Pairing a minibinder with a strand of a RusA endonuclease

An accessible beta strand poses a double chemical problem. Its backbone offers hydrogen bonds that demand precise alignment, while the side chains around it mix greasy surface with charges that are costly to pull out of water. The site here was such a strand, with its neighbouring loops and helix, on a RusA family crossover junction endodeoxyribonuclease from Cyanophyceae.

The target sequence: MLPFDFVIIGRPVPHRAKDKKALKLWRGHVAATARARWGDRPPLTTKLFLQITHFYDQPVGQPDPDLDSERTIKPVLDALNGVIYQDDYQIAELDTRRRNLNGSFRVKGISVALAEGFCQGDEFLHVKVDCLRHPDSLL

The starting minibinder, 72 residues long: GSSVVAALLESKKGLVRMFIFDLKKGELYYKSASTEEEAREFLKEMKEKLPELDEEGLMEEFKEKMEEIKKQ

Predicted starting complex, target first:
Amino acid sequence: MLPFDFVIIGRPVPHRAKDKKALKLWRGHVAATARARWGDRPPLTTKLFLQITHFYDQPVGQPDPDLDSERTIKPVLDALNGVIYQDDYQIAELDTRRRNLNGSFRVKGISVALAEGFCQGDEFLHVKVDCLRHPDSLL
Amino acid sequence: GSSVVAALLESKKGLVRMFIFDLKKGELYYKSASTEEEAREFLKEMKEKLPELDEEGLMEEFKEKMEEIKKQ
Repeated sequence: MLPFDFVIIGRPVPHRAKDKKALKLWRGHVAATARARWGDRPPLTTKLFLQITHFYDQPVGQPDPDLDSERTIKPVLDALNGVIYQDDYQIAELDTRRRNLNGSFRVKGISVALAEGFCQGDEFLHVKVDCLRHPDSLL
Repeated sequence: GSSVVAALLESKKGLVRMFIFDLKKGELYYKSASTEEEAREFLKEMKEKLPELDEEGLMEEFKEKMEEIKKQ
């Protein structure tokens, strides 16, 4: 069951964006995408490790998107409540990353979901839900 | 048997996305390239890391995809 991963096509709309309609549509899109991939399984109830990578599309020679990671990630985590997990309080560890699709990078371990994301040609988020890496450690 | 797999895909923005898999390490090297110079530099670097890479064949594939993009 875990690890479970999927991709969400599109550019994230940050928390408190001026365009509240766009934020609602983005949250709905995230939830619908997750629900389609998660299916009929009940939401997880354990402590979780999440990884979210934003594969963004920024032309070379322009500034990277000025998006606060927390503001960008929060709507995504909120939209997954009641779908993949009961409450984002369950997320004990969270890794976020950003990679420019107009640049170069290395990926360690590729999944079918991630490969599908690359084939779409647009920006996407890759979300991976896993057990805690160190369930018995306070470090 | 090869320990390297490569794929080149067109993007909507007139770029060629270059994917090179190192099967032994389970790693992917990615480059978005818009010129032959960019592609050649990337493939040379990858050939040094992955001697089995078909650099010349991939360079020819890159040129073909760039020509297809120009016809659009």

All structures and outcomes below were computed with a structural model, so they are plausible predictions that no experiment has checked.

At the start, the binder's third strand, from Gly26 to Ser32, paired with the target backbone between Gly103 and Gly109. Its second strand reached target residues including Ile110 and Phe118, and the preceding loop lay near the target's Asp57 and Asp122. Each step made one replacement in the best design so far and was compared with that design.

The first step, L28T in the third strand, ranked lower. The binder's Leu28 had made a backbone hydrogen bond with the target's Val107 and rested against it. With threonine, the model could not place the binder reliably, perhaps because the shorter, more polar side chain covered the valine poorly.

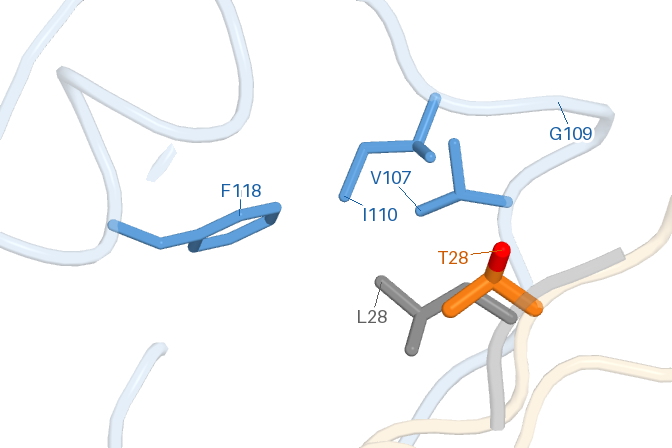
L28T beside target Val107, Ile110 and Phe118, with the old side chain in gray, the new one in orange and target residues in blue. These views use one predicted model apiece and draw its polar contacts as dashes; the discussion ignores those that don't recur across predictions.

S32A, further along that strand, was predicted to be beneficial and was carried forward. Alanine kept serine's contact with target Asn102 and its backbone hydrogen bond with target Gly103, and the binder's Tyr30 now also touched that glycine. Serine's hydroxyl had made no hydrogen bond to the target, so removing it may have spared an unpaired polar group.

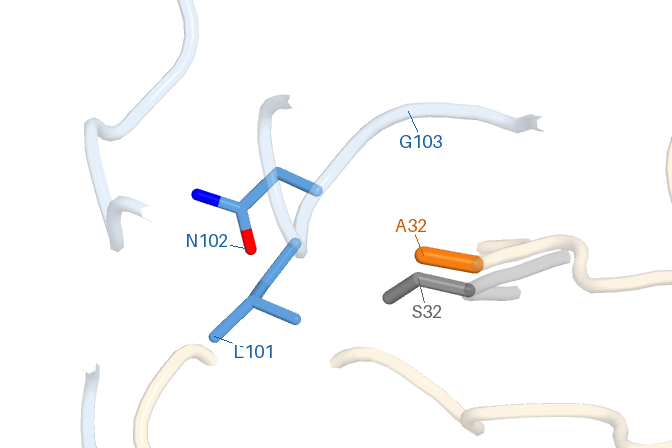
S32A with target Leu101, Asn102 and Gly103.

Next door, K31R left the ranking about the same, and lysine stayed. Both long, positive side chains lay against target Ser104. Added contacts elsewhere, including a backbone hydrogen bond from binder Tyr30 to that serine, brought no clear advantage.

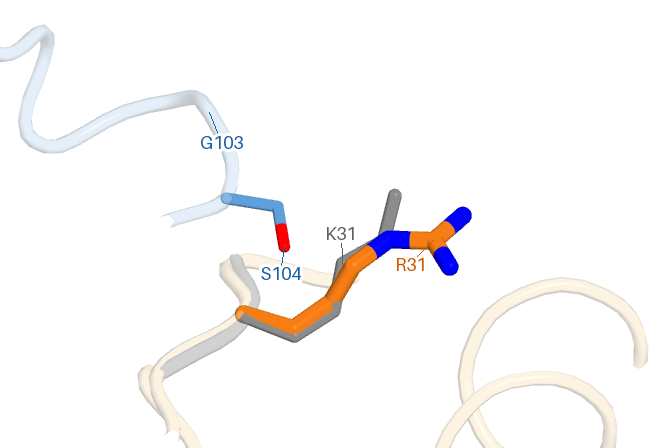
K31R with target Gly103 and Ser104.

With A32M, the modelled interaction got weaker. Methionine preserved alanine's contacts, but the binder's Leu15 left target Asn102, and the binder's Lys13 and Arg17 lost their respective packing and salt bridge with target Asp57. The larger side chain probably nudged this end of the interface apart.

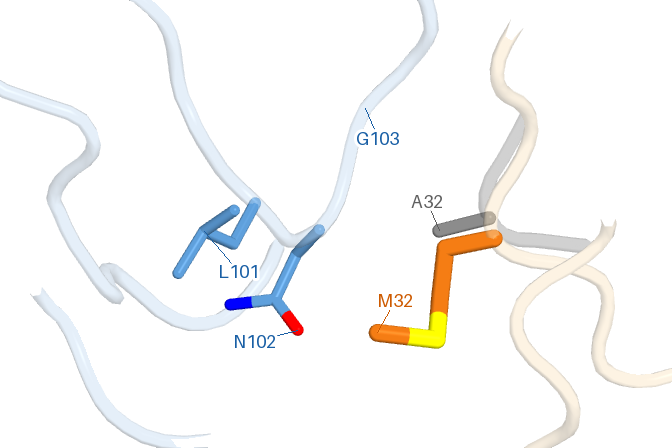
A32M beside target Leu101, Asn102 and Gly103.

E27T, near the start of the third strand, was predicted to be neutral and was not kept. The binder's Glu27 had formed a salt bridge with target Arg106 and leaned on target Lys108, whereas threonine only touched the arginine. Exposed ion pairs often contribute little, because water already solvates both partners well.

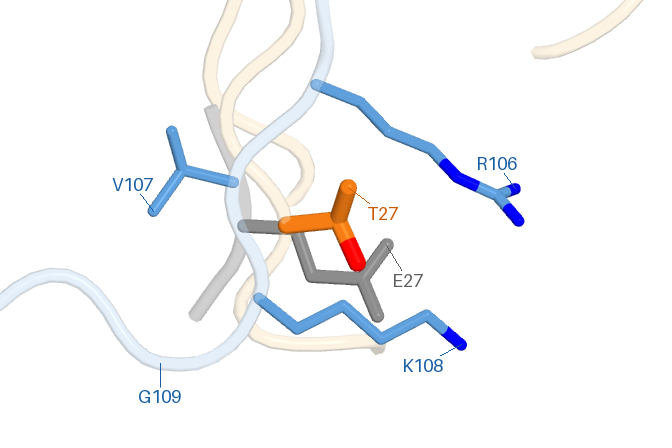
E27T with the target stretch from Arg106 to Gly109.

E27Q also ranked level, so glutamate remained. Glutamine, similar in shape but uncharged, retained the contact with target Lys108 and gave up the salt bridge. Together, these two steps suggested that the charge at binder position 27 was dispensable.

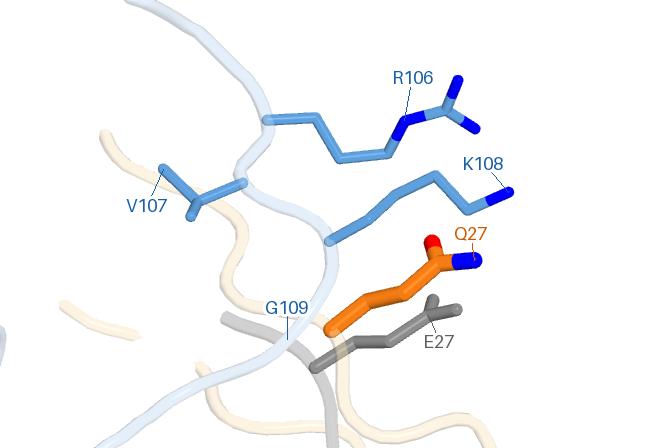
E27Q near target Arg106 and Lys108.

L28Q was predicted to be strongly deleterious. In the best design so far, the binder's Leu28 sat against target Val107 and Phe118, and with glutamine no dependable complex emerged. An amide in that greasy patch would probably shed water without finding new hydrogen bond partners.

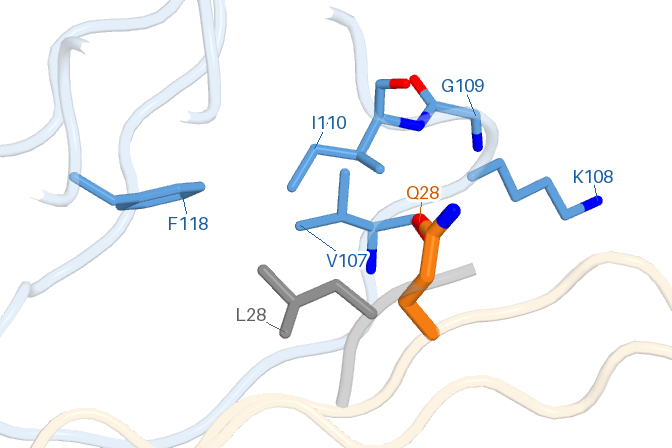
L28Q among target Val107, Ile110 and Phe118.

Y30R, also in the third strand, ranked far lower. The binder's Tyr30 had covered target Leu101, Gly103 and Phe105, hydrogen bonded to the backbone of that leucine, and paired its own backbone with the phenylalanine's. Arginine left the binder's placement uncertain, suggesting that a flexible, charged chain could not stand in for the ring.

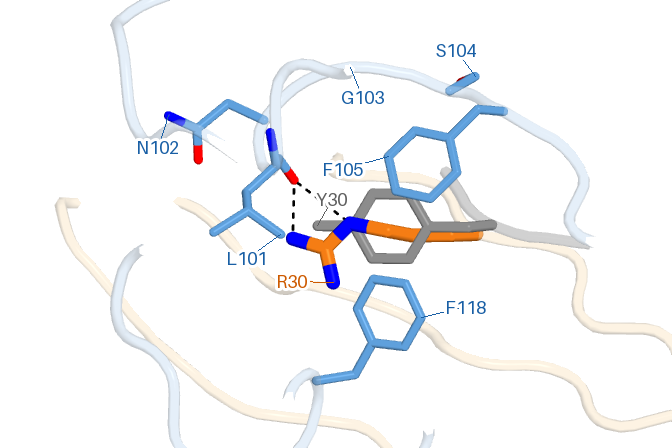
Y30R with target Leu101, Gly103, Phe105 and Phe118.

F19E, in the second strand, made the modelled interaction stronger and became part of the best design so far. Glutamate lay against target Phe118, as phenylalanine had. Elsewhere, binder Leu9 reached target Cys119, binder Phe21 met target Ala115, and binder Tyr29 gained a hydrogen bond to target Arg106. A charge is an unusual partner for an aromatic ring, so the benefit may have come from a slimmer side chain letting its neighbours settle closer.

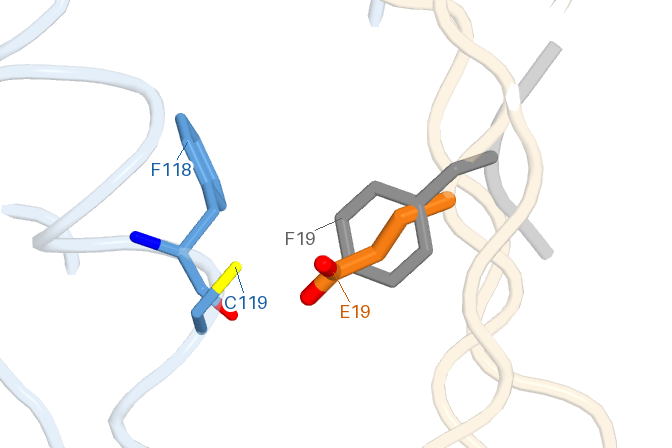
F19E beside target Phe118 and Cys119.

After L28Y, the design ranked far lower. The binder's Leu28 by now nestled among target Val107, Ile110 and Phe118, and tyrosine yielded no trustworthy arrangement of the two proteins. Its rigid, hydroxyl-tipped ring was probably too large for the space.

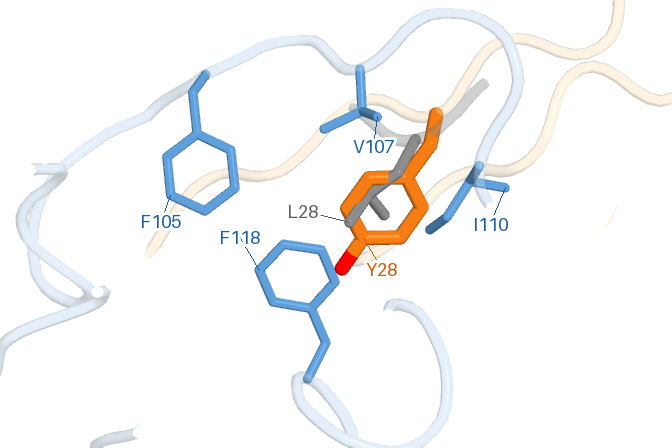
L28Y with target Phe105, Val107, Ile110 and Phe118.

K13Y, in the loop before the second strand, ranked higher and was kept. Lysine had been touching target Pro59, while tyrosine spread across target Asp57, Gln58 and Pro59. Binder Ser11 also gained a hydrogen bond to target Asn102, although binder Lys12 lost its salt bridge with target Asp122. A broad ring seemed to suit this target loop better than a positive charge, even with an aspartate nearby.

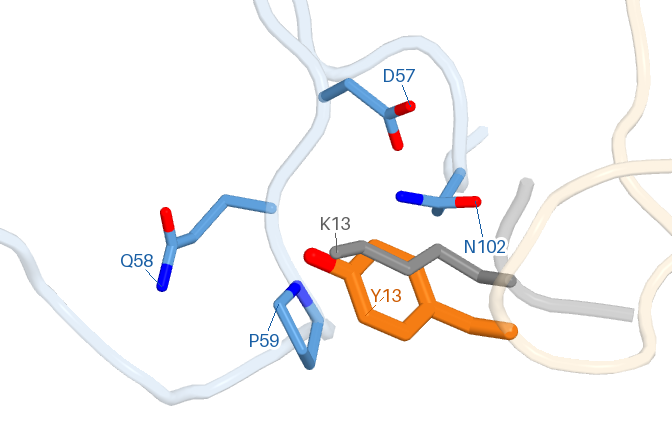
K13Y with target Asp57, Gln58 and Pro59.

The second-strand charge reversal R17E made the modelled interaction much weaker. The binder's Arg17 had tied together separate parts of the target, through a salt bridge with Asp57, packing against Leu101 and a hydrogen bond to the Gly121 backbone. Glutamate merely grazed that glycine. It is shorter, cannot donate the hydrogen bond and would repel the aspartate, all plausible reasons for the drop.

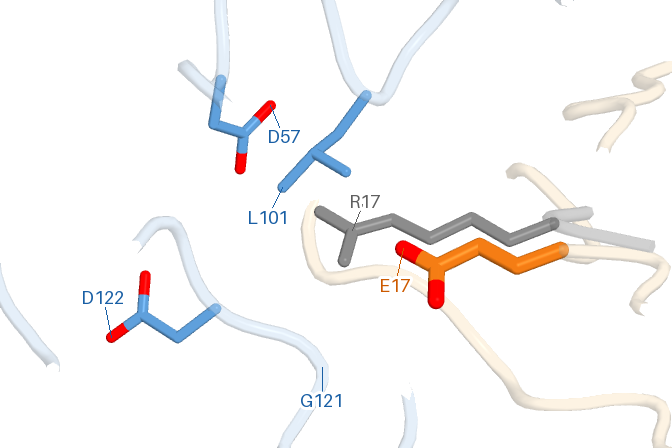
R17E among target Asp57, Leu101, Gly121 and Asp122.

Y30F was predicted to be neutral, and tyrosine stayed. Phenylalanine maintained the strand pairing and the packing against target Leu101, Phe105 and Phe118. The hydroxyl's bond to the target Leu101 backbone disappeared, and binder Arg17 bonded to that backbone instead. Set beside Y30R, this pointed to the ring as the important part.

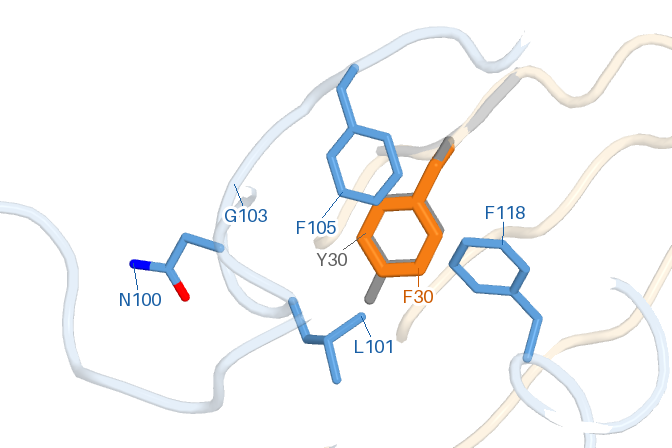
Y30F with target Leu101, Gly103, Phe105 and Phe118.

Y29E, in the third strand, made little difference to the ranking and was not adopted. Glutamate exchanged tyrosine's hydrogen bond with target Arg106 for a salt bridge. However, binder Glu27 lost its own bridge to that arginine, and the binder's positive Lys49 came close to it, so gains and losses may have cancelled.

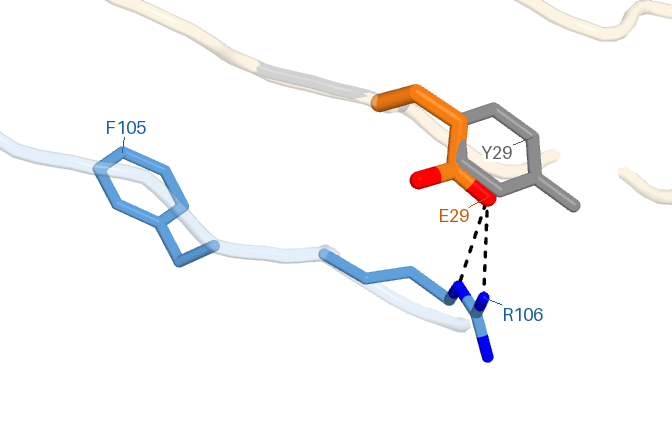
Y29E beside target Phe105 and Arg106.

For L28P, the prediction was strongly deleterious, and the binder had no well-defined position on the target. Proline lacks the backbone amide hydrogen used in strand pairing and tends to distort strands. It probably compromised both the hydrogen bonding with target Val107 and the hydrophobic packing that leucine had supplied.

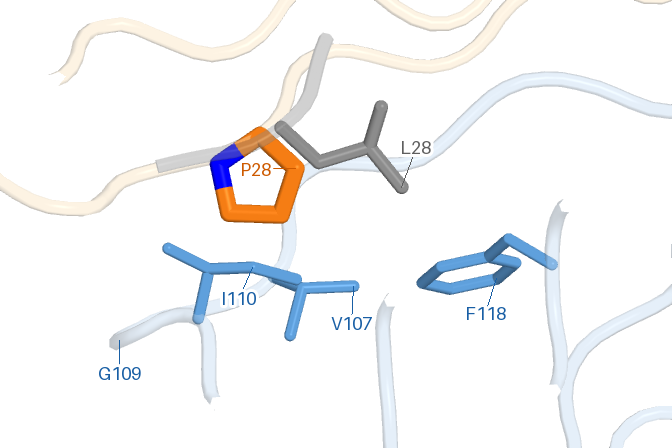
L28P with target Val107, Ile110 and Phe118.

A32M was tried again, now alongside binder Tyr13 and Glu19, and ranked far lower. Methionine again held the local contacts while binder Leu15 came away from target Asn102. Binder Ser11 also lost its bond to that asparagine, and binder Tyr13 slipped off target Gln58. Bulk here may have cost more once the neighbouring loop had more contacts to lose.

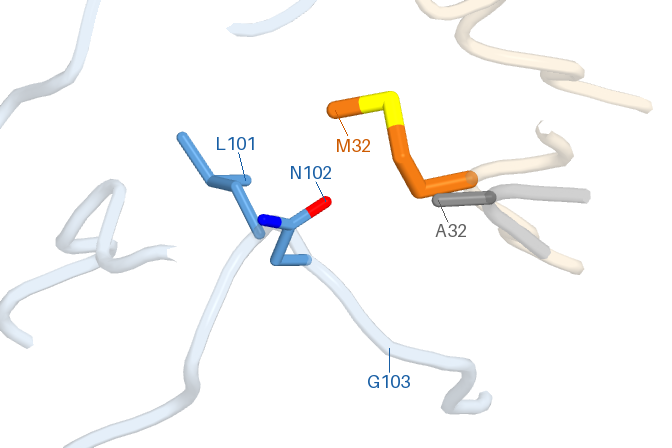
A32M near target Leu101, Asn102 and Gly103.

E19F restored the original second-strand residue, and the modelled interaction got much weaker. Either side chain touched target Phe118, but with phenylalanine, binder Phe21 lost target Ala115, binder Tyr13 lost target Gln58, and binder Tyr30 lost its backbone bond to target Ser104. This supported the idea that a ring here hindered the surrounding fit.

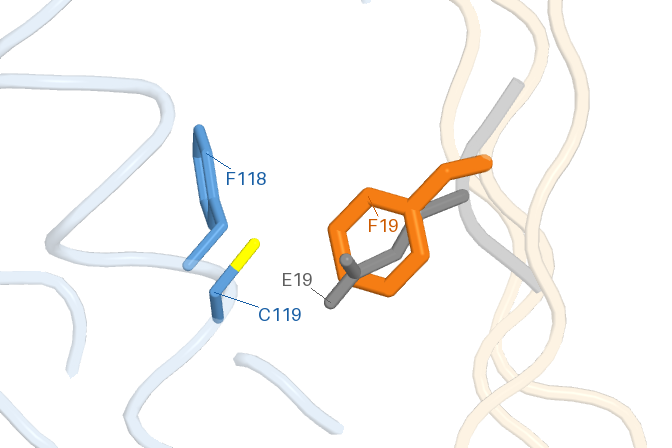
E19F beside target Phe118 and Cys119.

L9N, in the first strand, was predicted to be deleterious. Leucine had only brushed target Phe118 and Gly121, and asparagine made no lasting contact, so direct contacts explained little. Binder Ser11 and Glu19 lost touch with target Asn102 and Phe118, respectively, hinting that the leucine helped hold them in position.

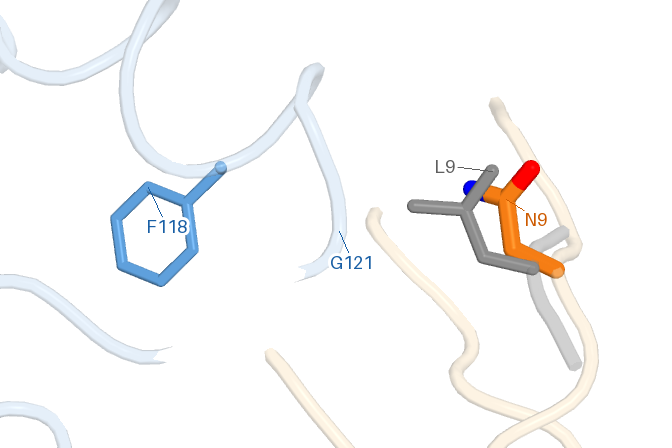
L9N with target Phe118 and Gly121.

The best design overall carried S32A, F19E and K13Y. It ranked far higher than the start, and its interface was predicted with confidence.

Its sequence: GSSVVAALLESKYGLVRMEIFDLKKGELYYKAASTEEEAREFLKEMKEKLPELDEEGLMEEFKEKMEEIKKQ

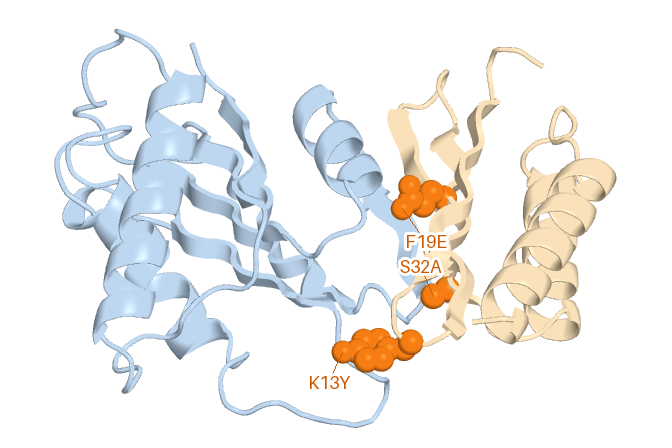
The whole final complex, with the target in pale blue, the binder in pale orange and the side chains changed by K13Y, F19E and S32A as orange spheres.

For this target, the predictions favored a binder strand paired with the target backbone from Gly103 to Ile110 and anchored by hydrophobic side chains. Binder position 28 called for leucine against target Val107, Ile110 and Phe118, and position 30 for an aromatic ring, tyrosine or phenylalanine, over target Leu101 and Phe105. Around that core, the favored binder residues were arginine at 17 to span target Asp57 and Gly121, tyrosine at 13 to cover target Asp57 through Pro59, a small alanine at 32, glutamate at 19 and a supporting leucine at 9.

Binder positions 27, 29 and 31 tolerated the polar replacements tried, with no predicted gain from adjusting their salt bridges or charged groups. The predictions argued against a polar residue, a large ring or proline at 28, arginine at 30, a negative charge at 17, asparagine at 9, and the bulk of methionine at 32 or phenylalanine at 19.